# Tuning a minibinder against a DUF1257 domain-containing protein

The landmark of this site on the target, a DUF1257 domain-containing protein, is a phenylalanine that sits on a helix beside an accessible β-strand.

Target sequence: MDQNVFMQMMQDDRFEKGFTVDFDDKRLADNYYGVTVPKDQRDVDCTVRIDGKTQVGLVFKEDGKLEIRGDFWGTNMSLKTLSEQLGMLYQAYNFAYQLDAMNFMGQIEQTQDYIELTYTR

Starting minibinder, 66 residues: QNLKDNSIDIIIPKKPKGLLLYIRIIKGGKIIELIARLKLNSKVSFEELMKAEKKAMKKALDIINQ

Structure prediction before any mutation:
């Protein structure tokens, strides 16, 4: 996952997200309830806010891997769910971006079970 | 039978349960379908989603640009 593409995705309001991301907040706080992130692993590329809590951070590795640090205590989210949503959103954004660049026009529909992109040119 | 030529419809499940994505292309009066699926007993990682997306998108773009 490329950090710049991810930033663009998070700014695209055509895609509903169950969380927000702060790219200017680069360190996890010291006093996480339930699970302590080691102090030497609290520097992150951005923090994630879920249900008003900022307990999770993202690290964009040079090999394109995404590392998720922190815990989900007191939120409606899990590591598995966040990972799946990030992957799904990133895929959908990349499709939409390429179709927009090819002068396709269309719409994005999100349901509980899927995202649907419908494009024509 | 076909509503529009040069159309592409992409469905991405929010929870990957064997299906990663489905693409339907209508071009020249033909319907072409691309399906990306998880292998049995594999866990979906972000890296695997990205690989499947690149492969499927490349194939879809090749078809629509013919």
């Amino acid at each position: 996952m490329d950090q710049n593409v991810f930033m663009q995705m998070m700014q695209d309001d055509r895609f509903e997200k169950g969380f927000t991301v702060d790219f200017d907040d680069k360190r996890l706080a010291d006093n996480y309830y339930g699970v302590t992130v080691p102090k030497d692993q609290r520097d992150v590329d951005c923090t994630v806010r879920i249900d008003g809590k900022t307990q999770v951070g993202l690290v964009f590795k040079e090999d394109g891997k995404l590392e998720i640090r922190g815990d989900f205590w007191g939120t409606n989210m899990s590591l598995k769910t966040l990972s799946e949503q990030l992957g799904m959103l990133y895929q959908a954004y990349n499709f939409a971006y390429q179709l927009d660049a090819m002068n396709f026009m269309g719409q994005i529909e999100q349901t509980q079970d899927y995202i649907e992109l419908t494009y024509t040119r | 039978q076909n509503l529009k030529d040069n159309s592409i419809d992409i469905i991405i499940p929010k929870k990957p349960k064997g299906l990663l994505l489905y693409i339907r292309i209508i071009k020249g009066g033909k319907i072409i379908e691309l399906i990306a699926r998880l292998k049995l007993n594999s866990k979906v990682s972000f890296e695997e989603l990205m690989k499947a997306e690149k492969k499927a998108m490349k194939k879809a773009l090749d078809i629509i640009n013919q």

That residue, target Phe95, meets binder Ile10, Ile12, Leu21 and Met57. The binder's first strand pairs with the target backbone from Asp113 to Arg121, while its helix lies along the target helix. All structures and outcomes here come from a structure prediction model, not from measurement, so real binding may differ.

Each round makes its substitutions in the running best binder.

## Round 1: Met57→Leu, Leu61→Ile, Asn65→Arg

On the binder helix, Met57 touches target Phe95, Leu61 touches target Met102, and Asn65 grazes target Met102 and Arg121. The trio is predicted to weaken binding and is dropped. No reliable complex emerges, so the contacts cannot identify a cause.

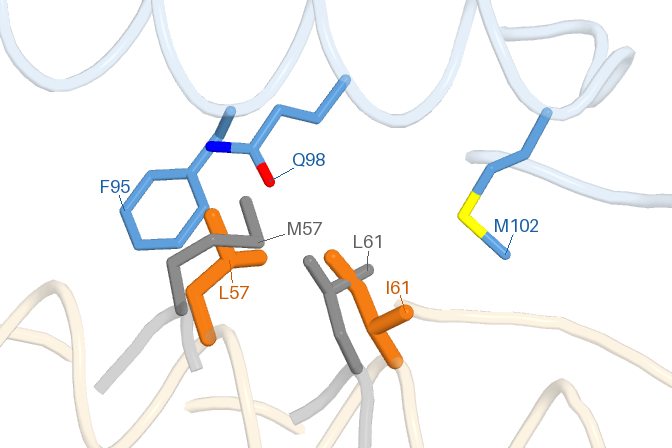
Met57→Leu and Leu61→Ile, with old side chains gray, new ones orange, and target Phe95, Gln98 and Met102 blue. Each close-up shows one of several predicted models, with close polar atoms joined by dashes; a bond that most other predictions lack is treated as absent in the text.

## Round 2: Asn6→Met

Binder Asn6 opens the first strand, hydrogen bonding backbone to backbone with target Arg121. Methionine comes out ahead in the prediction and joins the running best. It keeps that bond and reaches target Phe104, while binder Asp5 also pairs with Arg121. Added hydrophobic contact and longer pairing may both help.

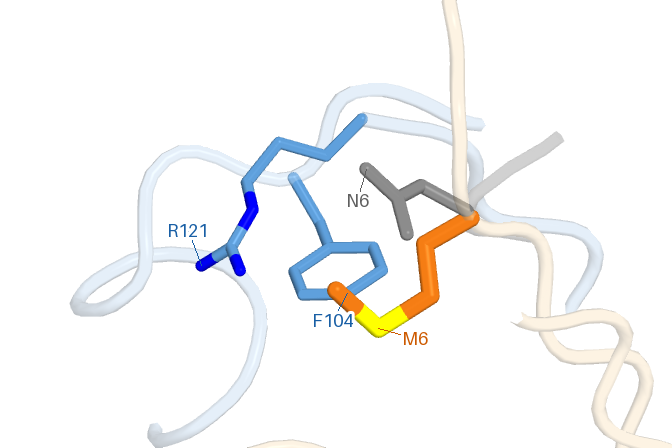
Asn6→Met beside target Phe104 and Arg121.

## Round 3: Met57→Gln

Binder Met57 now rests against target Gln91 and Phe95. With glutamine the design ranks lower, so methionine stays. Gln57 still touches Phe95 and hydrogen bonds to the Gln91 backbone, but binder Ile8 loses target Tyr119. In this setting, the new bond may not repay the cost of partly burying an amide.

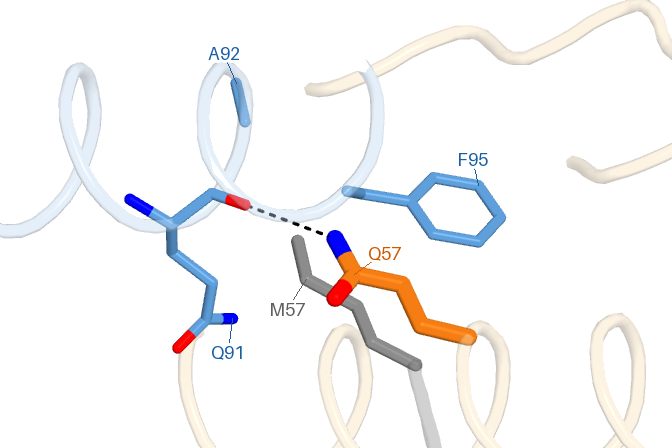
Met57→Gln with target Gln91, Ala92 and Phe95.

## Round 4: Ser7→Pro, Leu61→Ile

Binder Ser7 lies against target Thr120, and Leu61 against target Phe95, Gln98 and Met102. The pair is predicted to be strongly deleterious, leaving the binder's placement uncertain. Proline fits poorly in most strands and is a plausible cause, though Ile61 may contribute.

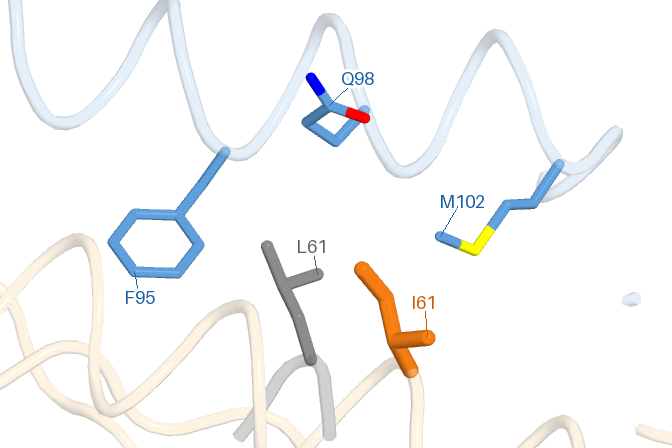
Leu61→Ile near target Phe95, Gln98 and Met102.

## Round 5: Ile8→Pro

Binder Ile8 nestles among target Phe95, Leu99, Phe104 and Tyr119, and pairs with the Tyr119 backbone. This variant falls far behind in the prediction, with no dependable binding mode. Proline lacks a backbone NH, so it probably breaks the pairing as well as giving up hydrophobic packing.

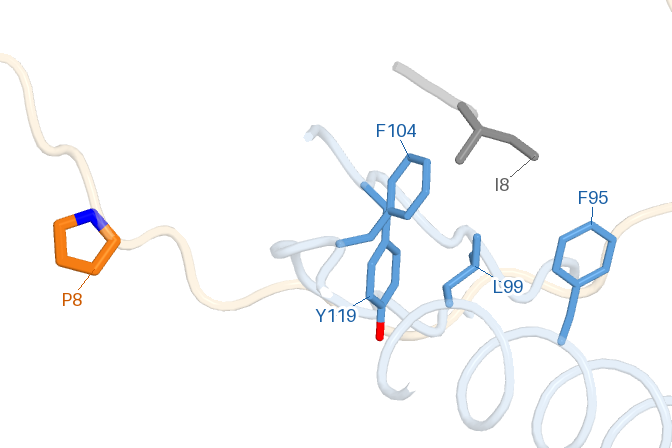
Ile8→Pro overlaid on the earlier pose, with target Phe95, Leu99, Phe104 and Tyr119.

## Round 6: Ile8→Val, Ile12→Lys, Pro13→Thr

Binder Ile8 fills the pocket just described, Ile12 touches target Met88 and Ala92 and pairs with Ile115, and Pro13 skims target Met88, Asp113 and Tyr114. The combination ranks much lower and cannot be docked convincingly. Likely liabilities are lysine's charge on a nonpolar patch and valine's shorter reach, but neither is isolated.

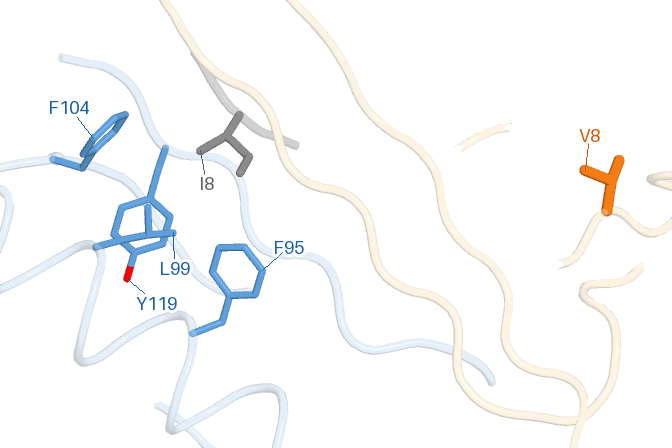
Ile8→Val overlaid on the earlier pose, among target Phe95, Leu99, Phe104 and Tyr119.

## Round 7: Ser7→Leu, Ile12→Met, Leu61→Ile

Binder Ser7 meets target Thr120, Ile12 covers target Met88 and Ala92, and Leu61 spans target Phe95, Gln98 and Met102. The modelled interface deteriorates sharply. The binder shifts, Leu7 and Met12 find no lasting partner, and Ile61 keeps only Met102. Since all the new side chains are hydrophobic, shape seems to matter too.

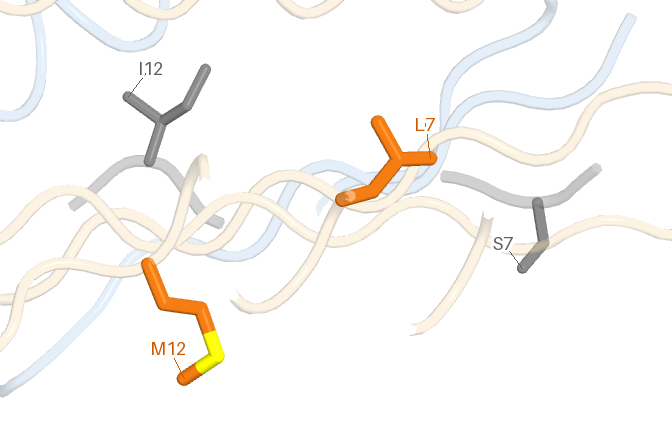
Ile12→Met and Ser7→Leu, with the earlier binder overlaid on the variant's pose.

## Round 8: Ala60→Trp, Leu61→Tyr

Both binder helix residues touch target Phe95, with Leu61 also reaching target Gln98 and Met102. The change is predicted to be neutral and is not kept. Trp60 finds target Phe104 and Tyr61 retains Met102, but binder Met6 loses Phe104 and its bond to target Arg121. The aromatics appear to trade one set of contacts for another.

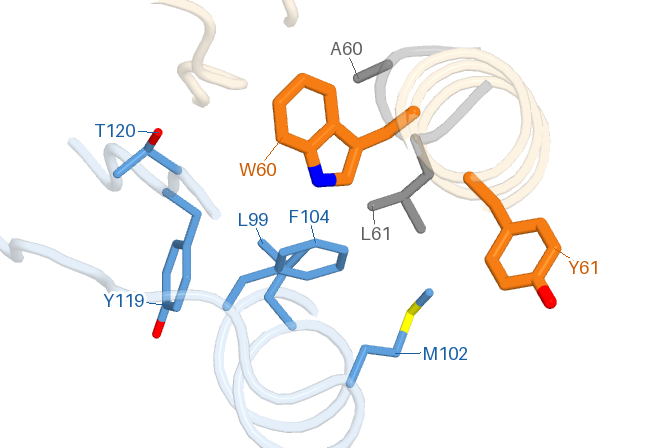
Ala60→Trp and Leu61→Tyr, with the earlier binder overlaid on the variant's pose, near target Leu99, Met102 and Phe104.

## Round 9: Ile35→Thr, Glu53→Arg, Met57→Gln

Binder Ile35, on the third strand, has no regular target partner, Glu53 brushes target Gln91, and Met57 touches target Gln91 and Phe95. The set is predicted to strengthen binding and becomes the running best.

Arg53 lies along Gln91 and hydrogen bonds to the backbone of target Gly87. Gln57 bonds to Gln91 while still touching Phe95, and Thr35 stays off the interface. Because Gln57 alone ranks lower in round 3, its companions presumably either outweigh it or give it a more suitable environment.

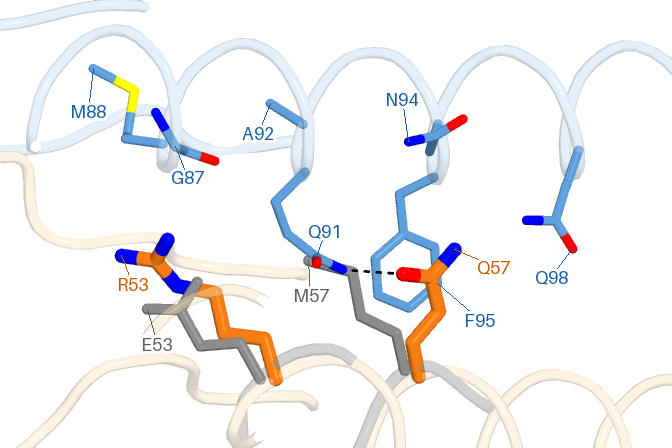
Glu53→Arg and Met57→Gln along target Gly87, Gln91 and Phe95.

## Round 10: Asp5→Glu, Met6→Tyr, Phe46→Ala

Binder Asp5 and Met6 pair with target Arg121, Met6 touches target Phe104, and Phe46 on the helix contacts target Met1, Leu66, Leu86 and Gly87. The variant comes out behind in the prediction. Tyr6 preserves methionine's contacts, but Glu5 loses its pairing and Ala46 hardly reaches the target. Either loss could be responsible.

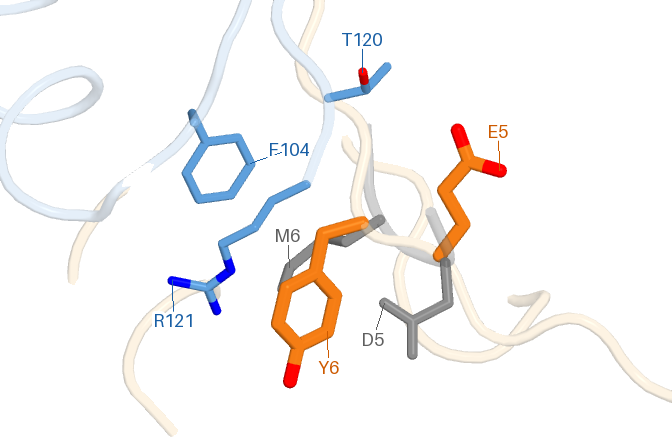
Asp5→Glu and Met6→Tyr beside target Phe104, Thr120 and Arg121.

## Round 11: Glu47→Asp, Gln57→Met, Ala60→Gly

Along the binder helix, Glu47 touches target Lys65, Gln57 engages target Gln91 and Phe95, and Ala60 just grazes Phe95. The design ranks about level, leaving the running best unchanged. Met57 packs against target Phe95 and Leu99, while Asp47 and Gly60 make no lasting contact, so gains and losses may cancel.

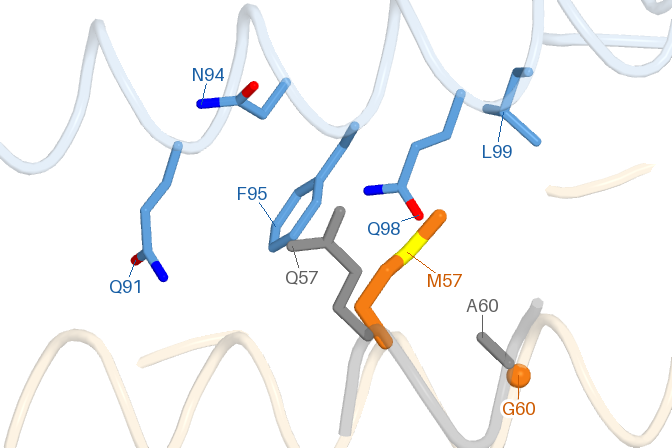
Gln57→Met and Ala60→Gly near target Gln91, Phe95 and Leu99.

## Round 12: Ile8→Leu, Ile10→Glu, Glu47→Asp

Binder Ile8 occupies its hydrophobic pocket, Ile10 sits on target Phe95 and Leu117, and Glu47 meets target Lys65. These substitutions are predicted to weaken binding greatly, and no trustworthy complex results. Burying a carboxylate at position 10 is the likeliest problem, although it is not tested alone.

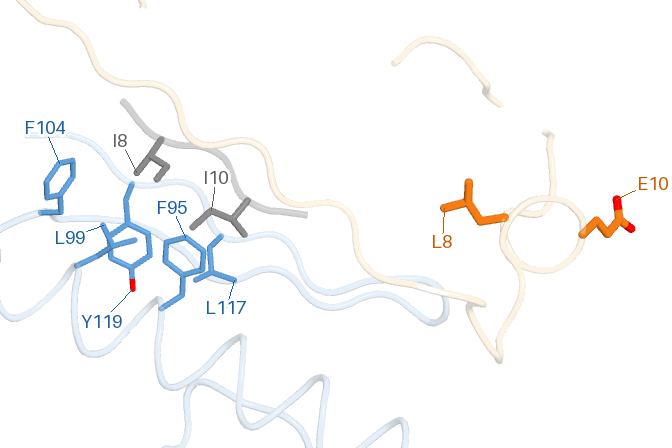
Ile8→Leu and Ile10→Glu overlaid on the earlier pose, with target Phe95, Leu99, Phe104, Leu117 and Tyr119.

## Round 13: Met6→Asp, Arg53→Phe, Gln57→Arg

Binder Met6 contacts target Phe104 and Arg121, Arg53 contacts target Gly87 and Gln91, and Gln57 contacts target Gln91 and Phe95. Predicted binding is essentially unchanged, and the running best stands. Asp6 forms a salt bridge with Arg121, Phe53 covers target Met88 and Gln91, and Arg57 hydrogen bonds to Gln91. Together, these positions seem to tolerate quite different chemistry.

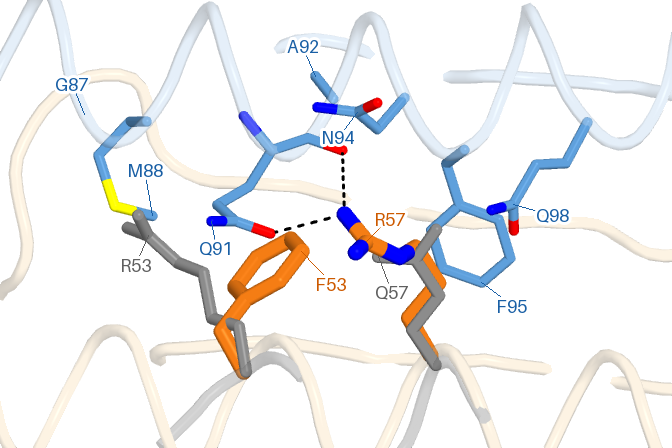
Arg53→Phe and Gln57→Arg with target Met88, Gln91, Asn94 and Phe95.

## Round 14: Asp9→Leu, Phe46→Leu

Binder Asp9 hydrogen bonds to target Thr118 but sits near another negative charge, target Glu116. Binder Phe46 touches target Met1, Leu66, Leu86 and Gly87. The modelled interface improves, and both substitutions carry forward. Leu9 rests against Glu116, Leu46 keeps only Leu66, and binder Met50 picks up Met1. Relief of charge repulsion is an attractive explanation, though the two effects cannot be separated.

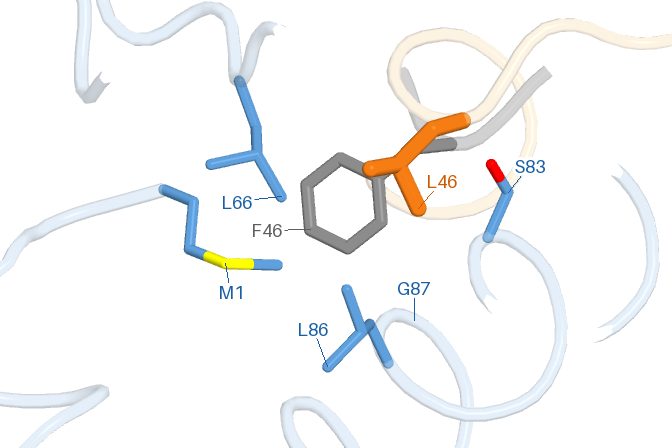
Phe46→Leu among target Met1, Leu66, Ser83, Leu86 and Gly87.

## Round 15: Ala60→Glu

In the running best, binder Ala60 sits against target Phe95. Glutamate is predicted to be highly deleterious. It finds no stable partner, the binder moves, and binder Ile8 loses target Leu99 and Tyr119. Since tryptophan is tolerated here alongside Tyr61 in round 8, charge is a more probable cause than size.

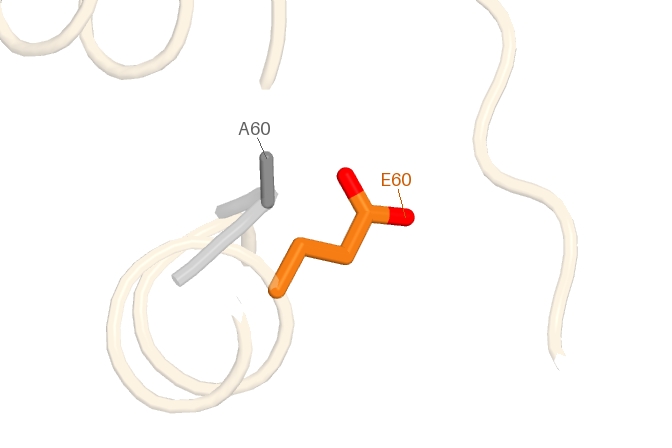
Ala60→Glu, with the earlier binder overlaid on the variant's pose.

## Round 16: Met6→Gly, Leu49→Ile, Asp62→Lys

Binder Met6 touches target Phe104 and pairs with target Arg121, while Leu49 and Asp62 on the helix have no consistent target contact. The set is predicted to be beneficial and becomes the running best.

Gly6 only skims the target, and Ile49 and Lys62 remain unengaged. Elsewhere, binder Lys14 trades target Thr111 and Gln112 for contact with Glu84 and a hydrogen bond to Gln85. The contacts at the substituted positions do not explain the gain.

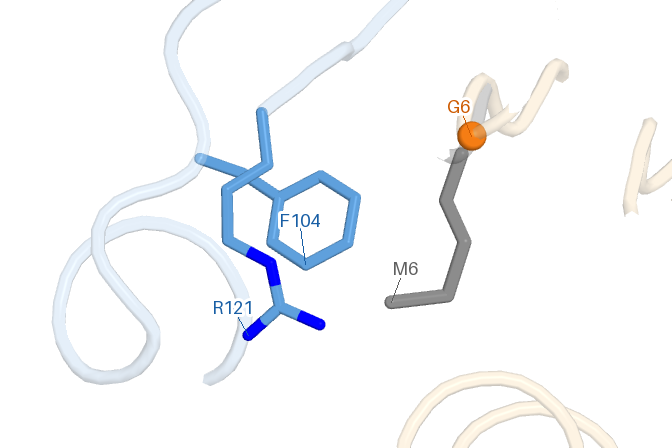
Met6→Gly beside target Phe104 and Arg121.

## Round 17: Ile11→Asp

Binder Ile11 lies across target Tyr114 and Glu116. With aspartate, the design ranks far lower. Asp11 still touches Tyr114 but puts a negative charge next to Glu116, and binder Lys14 lets go of target Glu84 and Gln85. Repulsion is a likely cause, consistent with round 14, and aspartate's low strand propensity may add to it.

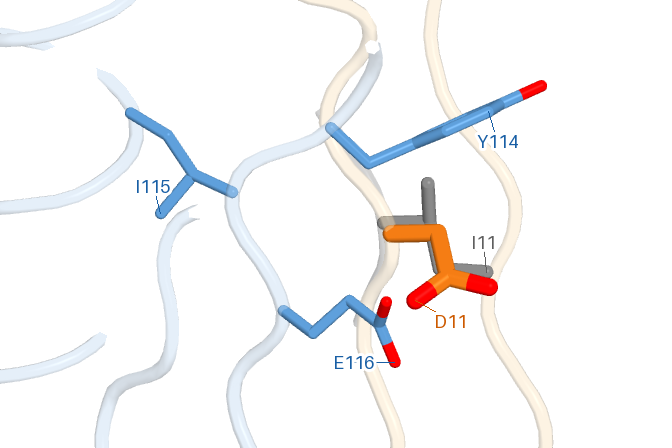
Ile11→Asp opposite target Tyr114, Ile115 and Glu116.

## Round 18: Ser7→Asp, Ile10→Lys, Gln57→Arg

Binder Ser7 hydrogen bonds to target Thr120, Ile10 covers target Phe95 and Leu117, and Gln57 engages target Gln91 and Phe95. The variant comes out far behind in the prediction, with no well-defined complex. Arg57 is tolerated in round 13, so suspicion falls on the strand, especially a buried Lys10.

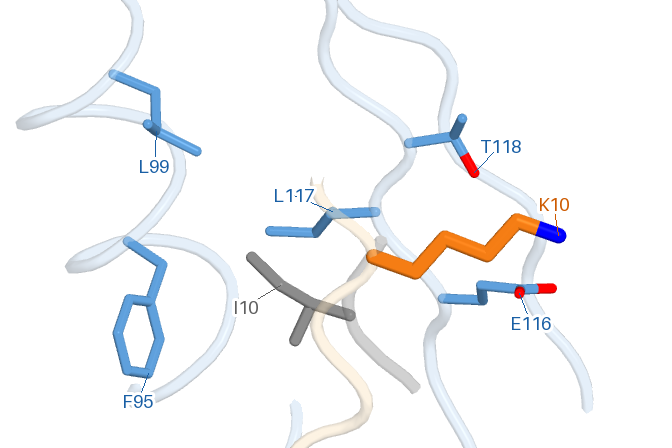
Ile10→Lys near target Phe95, Leu99 and Leu117.

## The overall best design

The round 16 design is the overall best and ranks far higher than the start. It carries Asn6→Gly, Asp9→Leu, Ile35→Thr, Phe46→Leu, Leu49→Ile, Glu53→Arg, Met57→Gln and Asp62→Lys.

Final sequence: QNLKDGSILIIIPKKPKGLLLYIRIIKGGKIIELTARLKLNSKVSLEEIMKARKKAQKKALKIINQ

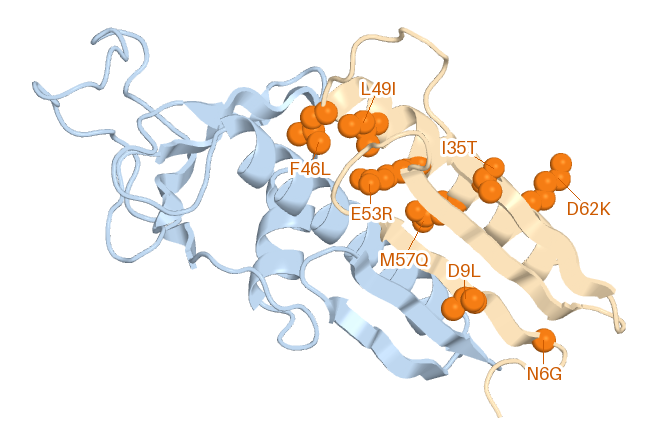
The final complex, with the target pale blue, the binder pale orange, and side chains that differ from the start as orange spheres.

## What this target wants from a binder

The predictions favor an unbroken binder strand paired with target Ile115, Leu117 and Tyr119. Isoleucines at binder positions 8, 10 and 12 carry the hydrophobic core, covering the target from Met88 through Phe95 to Phe104. On the strand's other face, uncharged, hydrophobic side chains at 9 and 11 suit the surroundings of target Glu116.

On the binder helix, the favored design has nonpolar residues at 46, 50, 60, 61 and 64. Long hydrogen-bonding side chains at 53 and 57 fit around target Gln91, though other combinations rank similarly. Position 6 accepts varied residues.

The predictions argue against proline within the paired stretch, charges at binder positions 10 and 12, and acidic residues at 11 or 60. The evidence is cleanest for Pro8, Asp11 and Glu60, each tested alone. Ile61 also deserves caution: every variant containing it ranks lower, although it always comes with other substitutions.